Reading an antibody interface through its mutations

A lysine stands at the heart of this site, flanked by another lysine one helical turn away on each side. It belongs to hybrid signal transduction histidine kinase I from Cytophagales, and the sequence here may be a single domain of that protein. Every structure and binding effect described below is computed, not measured.

Target: MESSLAGVRVLIVDDNTLNLKLFSKLIAKWGAMTATAENGKQAVDMVRQHQENLTPYHVIIMDLQMPVMDGATACRTIREFDQSVVILAASANELLKEEMMLSGFTDCVLKPFDTAQLHEKLIASIT

Starting antibody Fv: VH: EVQLVESGGGLVQPGRSLRLSCTASGFTFSGYFMSWVRQAPGKGLEWVAEIMNKNPEPHTEYAESVKGRFTISRDDSKSIVYLQMNSLRTEDTALYYCTRGDVYEDSRGRLLGLGMDVWGKGTTVTVSS VL: DIQMTQSPSSVSASVGDRVTITCRASQSISSLLNWYQQKPGKAPKLLIYAASSLQSGVPSRFSGSGSGTDFTLTISSLQPEDFASYFCQQYGVTSYTFGGGTKVEME

Computed backbone of the complex, before any changes:
Amino acid sequence: MESSLAGVRVLIVDDNTLNLKLFSKLIAKWGAMTATAENGKQAVDMVRQHQENLTPYHVIIMDLQMPVMDGATACRTIREFDQSVVILAASANELLKEEMMLSGFTDCVLKPFDTAQLHEKLIASIT
Amino acid sequence: EVQLVESGGGLVQPGRSLRLSCTASGFTFSGYFMSWVRQAPGKGLEWVAEIMNKNPEPHTEYAESVKGRFTISRDDSKSIVYLQMNSLRTEDTALYYCTRGDVYEDSRGRLLGLGMDVWGKGTTVTVSS
Amino acid sequence: DIQMTQSPSSVSASVGDRVTITCRASQSISSLLNWYQQKPGKAPKLLIYAASSLQSGVPSRFSGSGSGTDFTLTISSLQPEDFASYFCQQYGVTSYTFGGGTKVEME
Repeated sequence: MESSLAGVRVLIVDDNTLNLKLFSKLIAKWGAMTATAENGKQAVDMVRQHQENLTPYHVIIMDLQMPVMDGATACRTIREFDQSVVILAASANELLKEEMMLSGFTDCVLKPFDTAQLHEKLIASIT
Repeated sequence: EVQLVESGGGLVQPGRSLRLSCTASGFTFSGYFMSWVRQAPGKGLEWVAEIMNKNPEPHTEYAESVKGRFTISRDDSKSIVYLQMNSLRTEDTALYYCTRGDVYEDSRGRLLGLGMDVWGKGTTVTVSS
Repeated sequence: DIQMTQSPSSVSASVGDRVTITCRASQSISSLLNWYQQKPGKAPKLLIYAASSLQSGVPSRFSGSGSGTDFTLTISSLQPEDFASYFCQQYGVTSYTFGGGTKVEME
């Protein structure tokens, strides 16, 4: 478990500051470098900047319902310039596979999630 | 053994600056949120600042009473958290603790919350003329 | 900012007594509240997180309850090592706020 995500850059996007802290800390225990964004617009700006600086994120955990720009809109916007980054939707409800593909999400993580589910999805994202 | 050791406290005049250091050992420093909490003599606890895990520009937060005067930073290669304190005032006189934040789970592995699970012994800052 | 009102500010008690300390938030914080113990000359120690969950190594005579705005720390049978100050702390918003503390003293 420790270091299983060594060298992985993870962006966590959620408008709830406590969620940002909890997920960031948890994922960092697995060796990942984590960054946080409070809305979809901030997330898009950060993904673009890091791609341009050749330090792209490997995985984005994107909450769906946020003010300013929601997760689906942010995901579609990112796909305009990054077709390959893994984007996991964070949702309280299971999403249909077709809905996720139309927005450009790679997979989803159900809320409330547990550490085993989150770890499993993140590991799958980098293989 | 997980340890936090603060240093850099001392006696200074109002308007001057000090830099506190907190050296961490015994855990994977780069993965943790770190905070400073202060306690004036005979008084309660006051959170001062927090810095999230390492990034090129890690997120920081400050108590309103110190915003604009204090800067928290970290050097993950040395496992050190800093608190740069500028424009010091007499009300900044306190024992300053370095703390590590941890997340907590229920028996099913779901996240319950956040707490400051490791504290240093503190370093004393006295601001007086 | 959320204000945390802690009462009483001090209590005199004897070994074996039941001690109850309360903490009230100025707005709802769900269950996002911690309790810390601080002995004289020592750093605080986390006792309870998420309002009611005991930190590892904390004796079962300590318990926490409440949600929303009203929270309680109870020591069911006070022991000599429990004479200390106790602080609640909210983490439901960005800035963390501590209560003013309760000093538990030997009668």

Binder residues are marked HC (heavy chain) or LC (light chain), and unmarked residues belong to the target. Numbering runs sequentially along each chain, without an antibody scheme. Each trial alters the baseline, meaning the best design so far.

Problem 1. Is the variant with HC G109S and HC L114P a predicted gain or loss for binding?

Solution. A predicted loss, so the baseline stays. Both positions lie in CDR-H3. HC Ser109 keeps the glycine's backbone hydrogen bond with Thr115, where HC Leu111 now also packs. HC Leu114 only grazes Leu22, and the proline grazes Leu18 and Leu22. These contacts do not explain the decline, though either mutation could restrict the loop's shape.

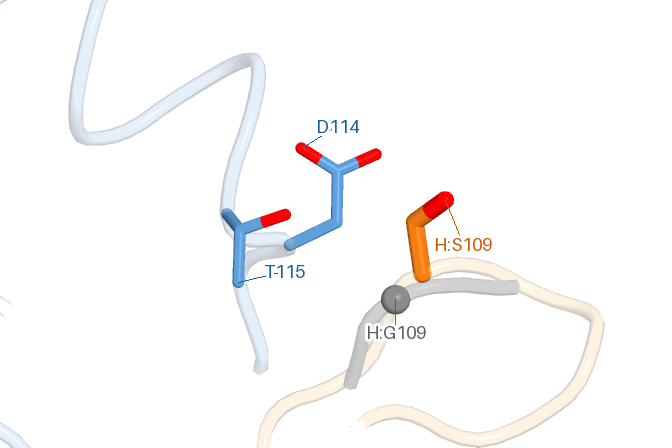
HC G109S near Asp114 and Thr115, with the old side chain gray, the new one orange and target residues blue. Here and below, any dashes link polar atoms that lie close in one sampled model; the discussion ignores those that don't recur across predictions.

Problem 2. If I introduce HC F33E and HC V103E, does predicted binding go down?

Solution. Yes, it is predicted to drop sharply, and neither is kept. In the baseline, HC Phe33 of CDR-H1 rests against Ser24 and Lys25, and HC Val103 of CDR-H3 also meets Lys25. The variant cannot be placed reliably on the target. Glutamates might seem natural partners for a lysine, but its long hydrocarbon stem may prefer nonpolar neighbours here.

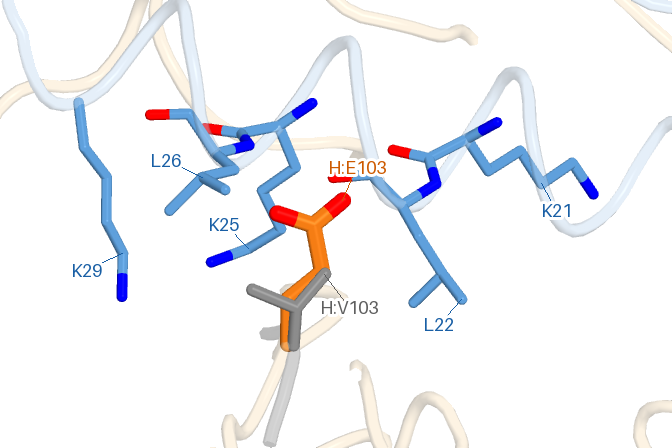
HC V103E laid onto the baseline pose, beside Lys21, Lys25 and Lys29.

Problem 3. With HC E50K and HC R108F, would you expect a stronger or weaker binder?

Solution. Much weaker, by prediction, and the pair is discarded. HC Glu50 in CDR-H2 forms a salt bridge with Lys21, while HC Arg108 in CDR-H3 only brushes Asp114. No dependable bound arrangement emerges for the variant. Turning an attraction into a repulsion is the likelier cause, although it is not tested alone.

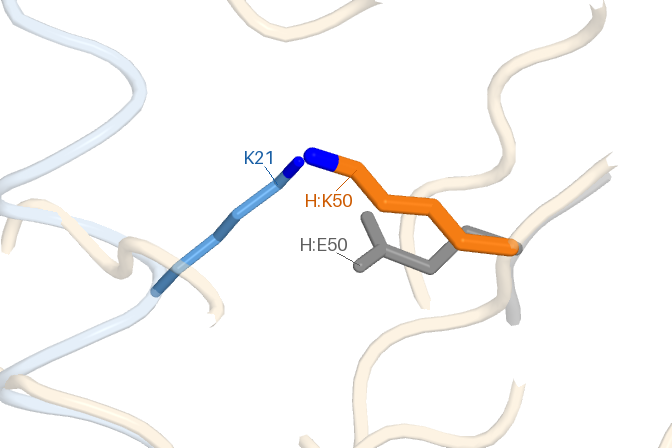
HC E50K laid onto the baseline pose, beside Lys21.

Problem 4. Do HC N53S and LC Y96R amount to a gain or a loss in modelled binding?

Solution. A modelled loss, leaving the baseline unchanged. HC Asn53 in CDR-H2 lightly touches Ser24 and Thr34, and the serine reaches only Thr34. In CDR-L3, LC Tyr96 hydrogen-bonds to Lys21, whereas arginine presses a like charge against that lysine, which is probably unfavorable. HC Leu114 and LC Thr94 gain packing, while HC Tyr32 and HC Arg110 lose theirs.

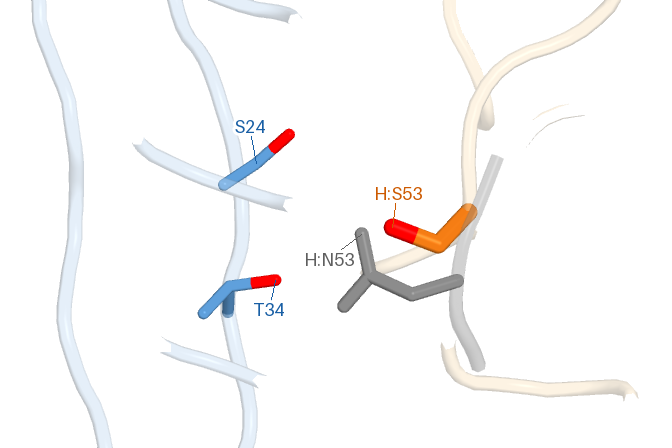
HC N53S beside Ser24 and Thr34.

Problem 5. If I introduce HC V103Q alone, does computed binding fall?

Solution. Yes, computed binding falls steeply, so valine stays. Its packing against Lys25 gives way to a complex with no trustworthy pose. Glutamine is uncharged, so this position appears to object to a longer, polar side chain even without a charge. That also fits the glutamate in trial 2.

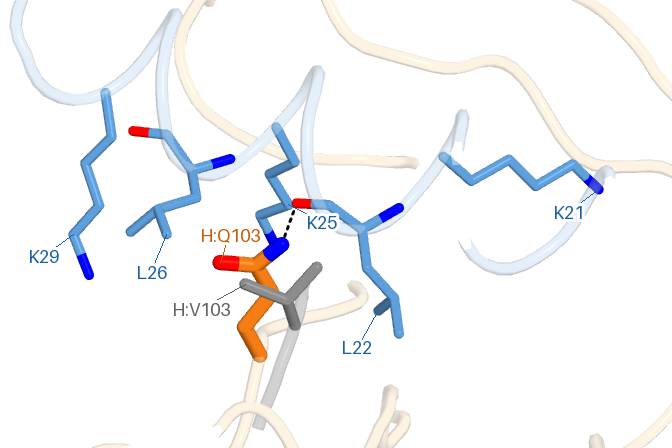
HC V103Q among Lys21, Leu22, Lys25, Leu26 and Lys29.

Problem 6. Would HC E105D with HC L111A be predicted to bind more strongly or more weakly?

Solution. Neither; the prediction is comparable, and the baseline stands. In CDR-H3, HC Asp105 keeps the glutamate's packing against Thr115 and adds a hydrogen bond. HC Ala111 gives up the leucine's hold on Leu22, Phe23 and Leu26. Meanwhile HC Leu112 moves onto Leu22, and HC Val103 gains a backbone hydrogen bond to Lys29. These additions may offset the loss.

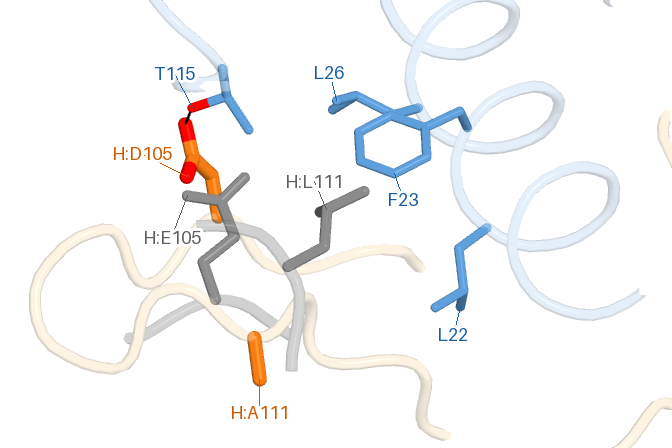
HC L111A and HC E105D with Leu22, Phe23, Leu26 and Thr115.

Problem 7. In your view, are HC K54S and HC L114M a predicted gain or loss?

Solution. Seemingly a wash in the prediction, so neither is adopted. HC Lys54 in CDR-H2 has no steady contact, but serine lies against Thr34 and Ala35. HC Met114 trades a light touch on Leu22 for packing against Leu18 and Lys21. The pose shifts, however, and Lys29 loses both HC Tyr32 and its salt bridge with HC Asp102, plausibly cancelling the gains.

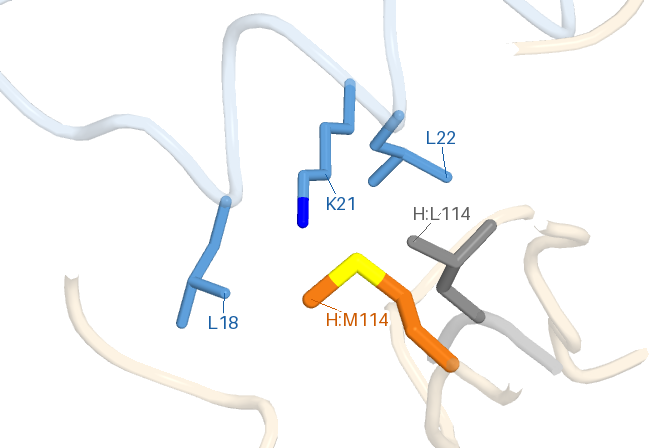
HC L114M beside Leu18, Lys21 and Leu22.

Problem 8. If I introduce HC G113V and LC Y91L, does modelled binding go down?

Solution. No, it holds steady in the model, and the baseline is retained. Before and after, HC position 113 in CDR-H3 just skims Leu22, and LC position 91 in CDR-L3 skims Leu18. Nearby, HC Leu112 takes over Phe23 from HC Leu111 and also meets Leu22, so the hydrophobic patch remains covered.

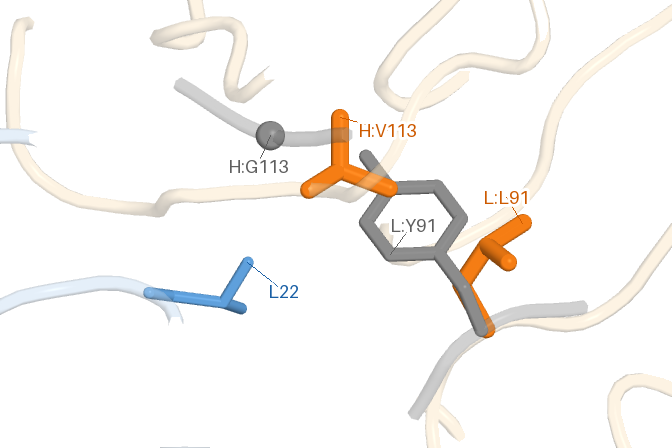
LC Y91L and HC G113V near Leu22, with the old binder laid onto the new pose.

Problem 9. If HC N55M and HC E105P were made, would you expect a stronger or weaker binder?

Solution. Stronger, as computed, and this becomes the baseline. In CDR-H2, HC Asn55 hydrogen-bonds to the backbone of Thr34, which methionine merely brushes. HC Pro105 likewise touches Thr115 less than glutamate does, though HC Leu111 gains packing there. The contacts hardly explain the improvement. Proline may steady CDR-H3, but neither mutation can be credited separately.

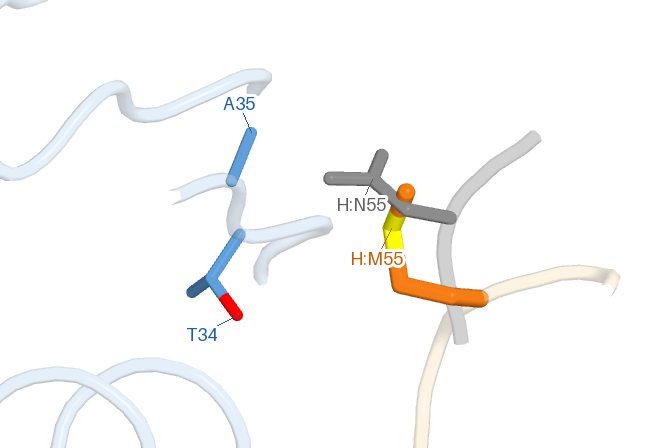
HC N55M beside Thr34 and Ala35.

Problem 10. Is HC L111F a gain or a loss for predicted binding?

Solution. A predicted loss, so leucine remains. HC Leu111 nestles against Leu22, Phe23, Leu26 and Thr115 and makes a backbone hydrogen bond with Phe113. Phenylalanine holds none of these contacts steadily, suggesting that the ring fits poorly. HC Leu112 steps onto Leu22 and Phe23, apparently without making up the difference. Alanine is tolerated in trial 6, though with a partner mutation and an earlier baseline.

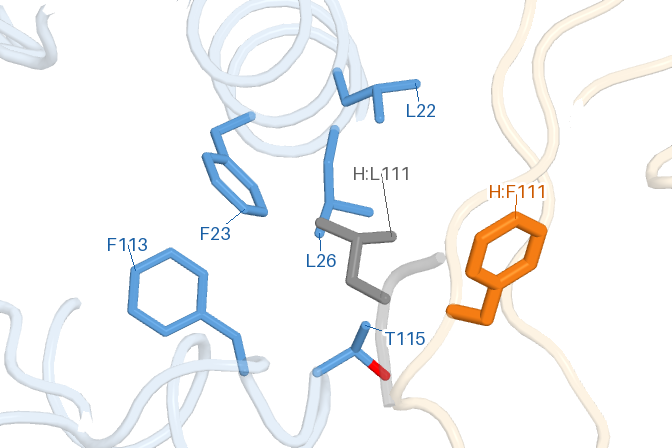
HC L111F with Leu22, Phe23, Leu26, Phe113 and Thr115.

Problem 11. If I introduce HC K54P and HC G115Y, does computed binding go down?

Solution. No, computed binding goes up, and both enter the baseline. Neither position has a steady target contact before or after, so the effect is probably indirect, through the shape of CDR-H2 or CDR-H3. The pose shifts: HC Leu111 leaves Leu22, Phe23 and Leu26, HC Leu112 takes up the first two, and HC Val103 gains a backbone hydrogen bond to Lys29. A similar exchange accompanies the decline in trial 10, so it cannot by itself explain this result.

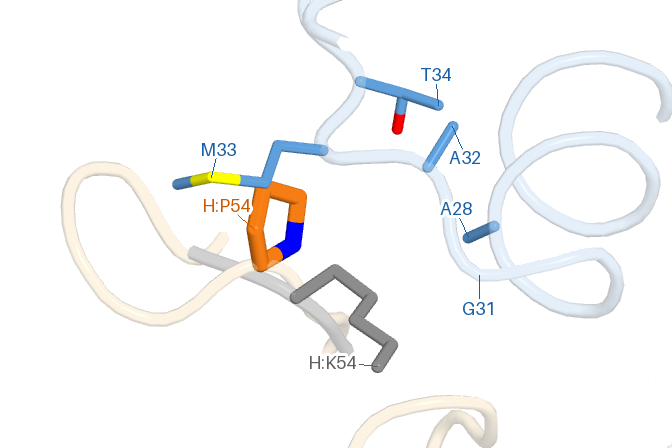
HC K54P near Ala28, Met33 and Thr34.

Problem 12. Would you predict a stronger or weaker binder from HC P54R?

Solution. Far stronger, in the prediction, and it is carried forward. Where proline makes no lasting contact, HC Arg54 hydrogen-bonds to Ser24 and Thr36 and lies against the latter. HC Met55 also settles onto Thr34. Arginine's length and forked tip seem well suited to bridging the hydroxyl-bearing residues of a helix and a strand, which lysine, serine and proline here do not do.

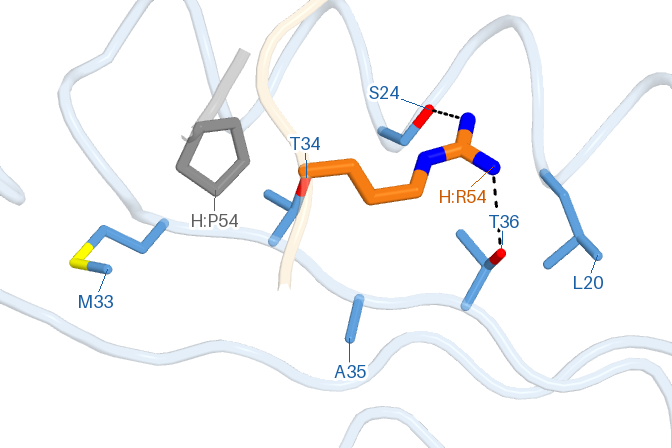
HC P54R with Leu20, Ser24, Thr34 and Thr36.

Problem 13. Would you call HC V103I a gain or a loss for modelled binding?

Solution. Neither; it is modelled as about even, and the baseline keeps valine. Isoleucine preserves the packing against Lys25, Leu26 and Lys29 and the backbone hydrogen bond, and also reaches Leu22. HC Glu61 gains a salt bridge with Lys21, but HC Leu114 and LC Tyr96 lose their packing there, and LC Leu32 leaves Leu18. Unlike glutamine or glutamate, isoleucine shares valine's branched, nonpolar character, which probably explains the tolerance.

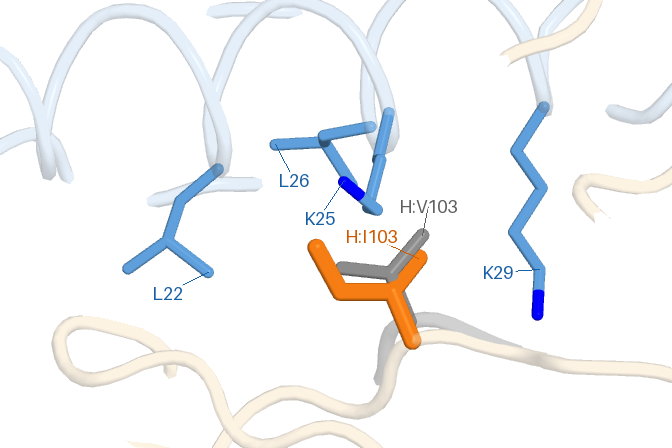
HC V103I among Leu22, Lys25, Leu26 and Lys29.

Problem 14. If I introduce HC F33L and HC R54K, does predicted binding go down?

Solution. Yes, predicted binding drops greatly, and both are rejected. In the baseline HC Phe33 leans on Lys25 and HC Arg54 links Ser24 to Thr36, but the variant has no reliable placement. Lysine keeps the charge without arginine's spread of hydrogen-bond donors, and leucine stays nonpolar without the flat ring. Either difference, or both, could be responsible.

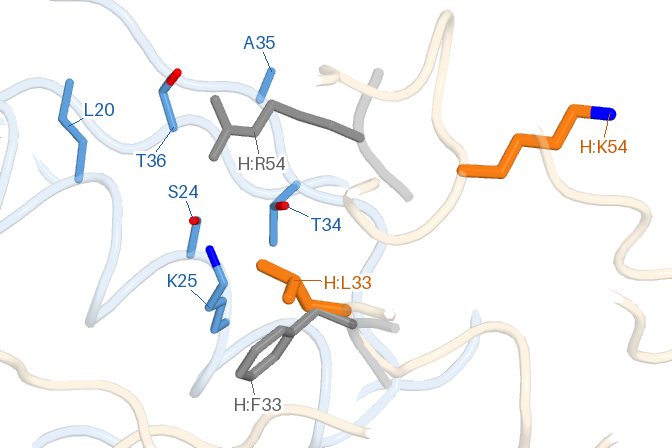
HC R54K and HC F33L laid onto the baseline pose, near Ser24, Lys25 and Thr36.

Problem 15. With HC R54N and HC M55S, would you expect a stronger or weaker binder?

Solution. Weaker, as modelled, so the baseline holds. HC Asn54 loses the bonds to Ser24 and Thr36 and only grazes Met33. HC Met55 lies against Arg9, Met33, Thr34, Ala35 and Tyr57, with a backbone hydrogen bond to Thr34, whereas serine makes no steady contact. Both replacements are probably too short to engage this surface, though their effects are not separated.

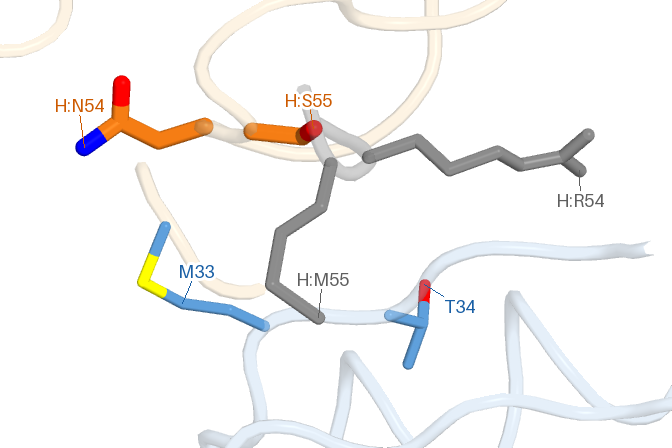
HC R54N and HC M55S near Met33 and Thr34, with the old binder laid onto the new pose.

The best design overall comes from trial 12 and is predicted to bind far better than the start, with a confidently modelled interface. It carries HC K54R (by way of proline), HC N55M, HC E105P and HC G115Y.

Final design: VH: EVQLVESGGGLVQPGRSLRLSCTASGFTFSGYFMSWVRQAPGKGLEWVAEIMNRMPEPHTEYAESVKGRFTISRDDSKSIVYLQMNSLRTEDTALYYCTRGDVYPDSRGRLLGLYMDVWGKGTTVTVSS VL: DIQMTQSPSSVSASVGDRVTITCRASQSISSLLNWYQQKPGKAPKLLIYAASSLQSGVPSRFSGSGSGTDFTLTISSLQPEDFASYFCQQYGVTSYTFGGGTKVEME

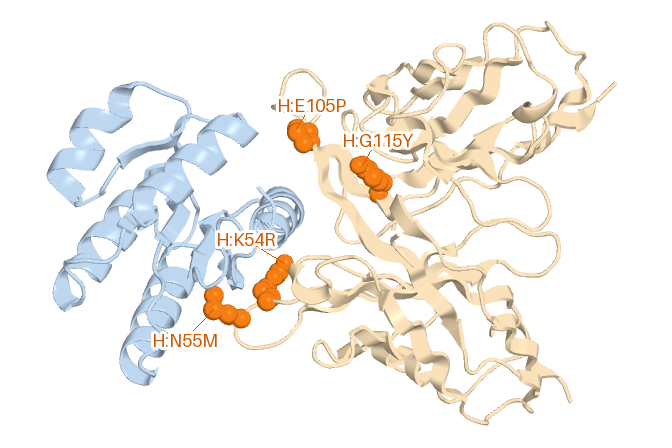
The whole final complex, with the target pale blue, the binder pale orange and side chains that differ from the start as orange spheres.

Against this target, the predictions favor arginine at HC 54, bridging Ser24 and Thr36, which is the one improvement traced to a single mutation. Beside it, HC Met55 spreads a long nonpolar side chain over the strand around Thr34. Along the lysine-bearing helix, they favor valine or isoleucine at HC 103 and keeping HC Phe33 and LC Tyr96 against Lys25 and Lys21. Acidic partners complete that face, with HC Glu50 now paired with Lys25 and HC Asp102 with Lys29. A CDR-H3 leucine, finally HC Leu112, covers Leu22, Phe23 and Leu26, while HC Pro105 and the backbone of HC Gly109 meet Thr115.

The predictions disfavor a long polar side chain at HC 103 and phenylalanine at HC 111. Less certainly, because the mutations come in pairs, they also argue against positive charge at HC 50 or LC 96, removing the ring at HC 33, and shortening HC 54 and HC 55.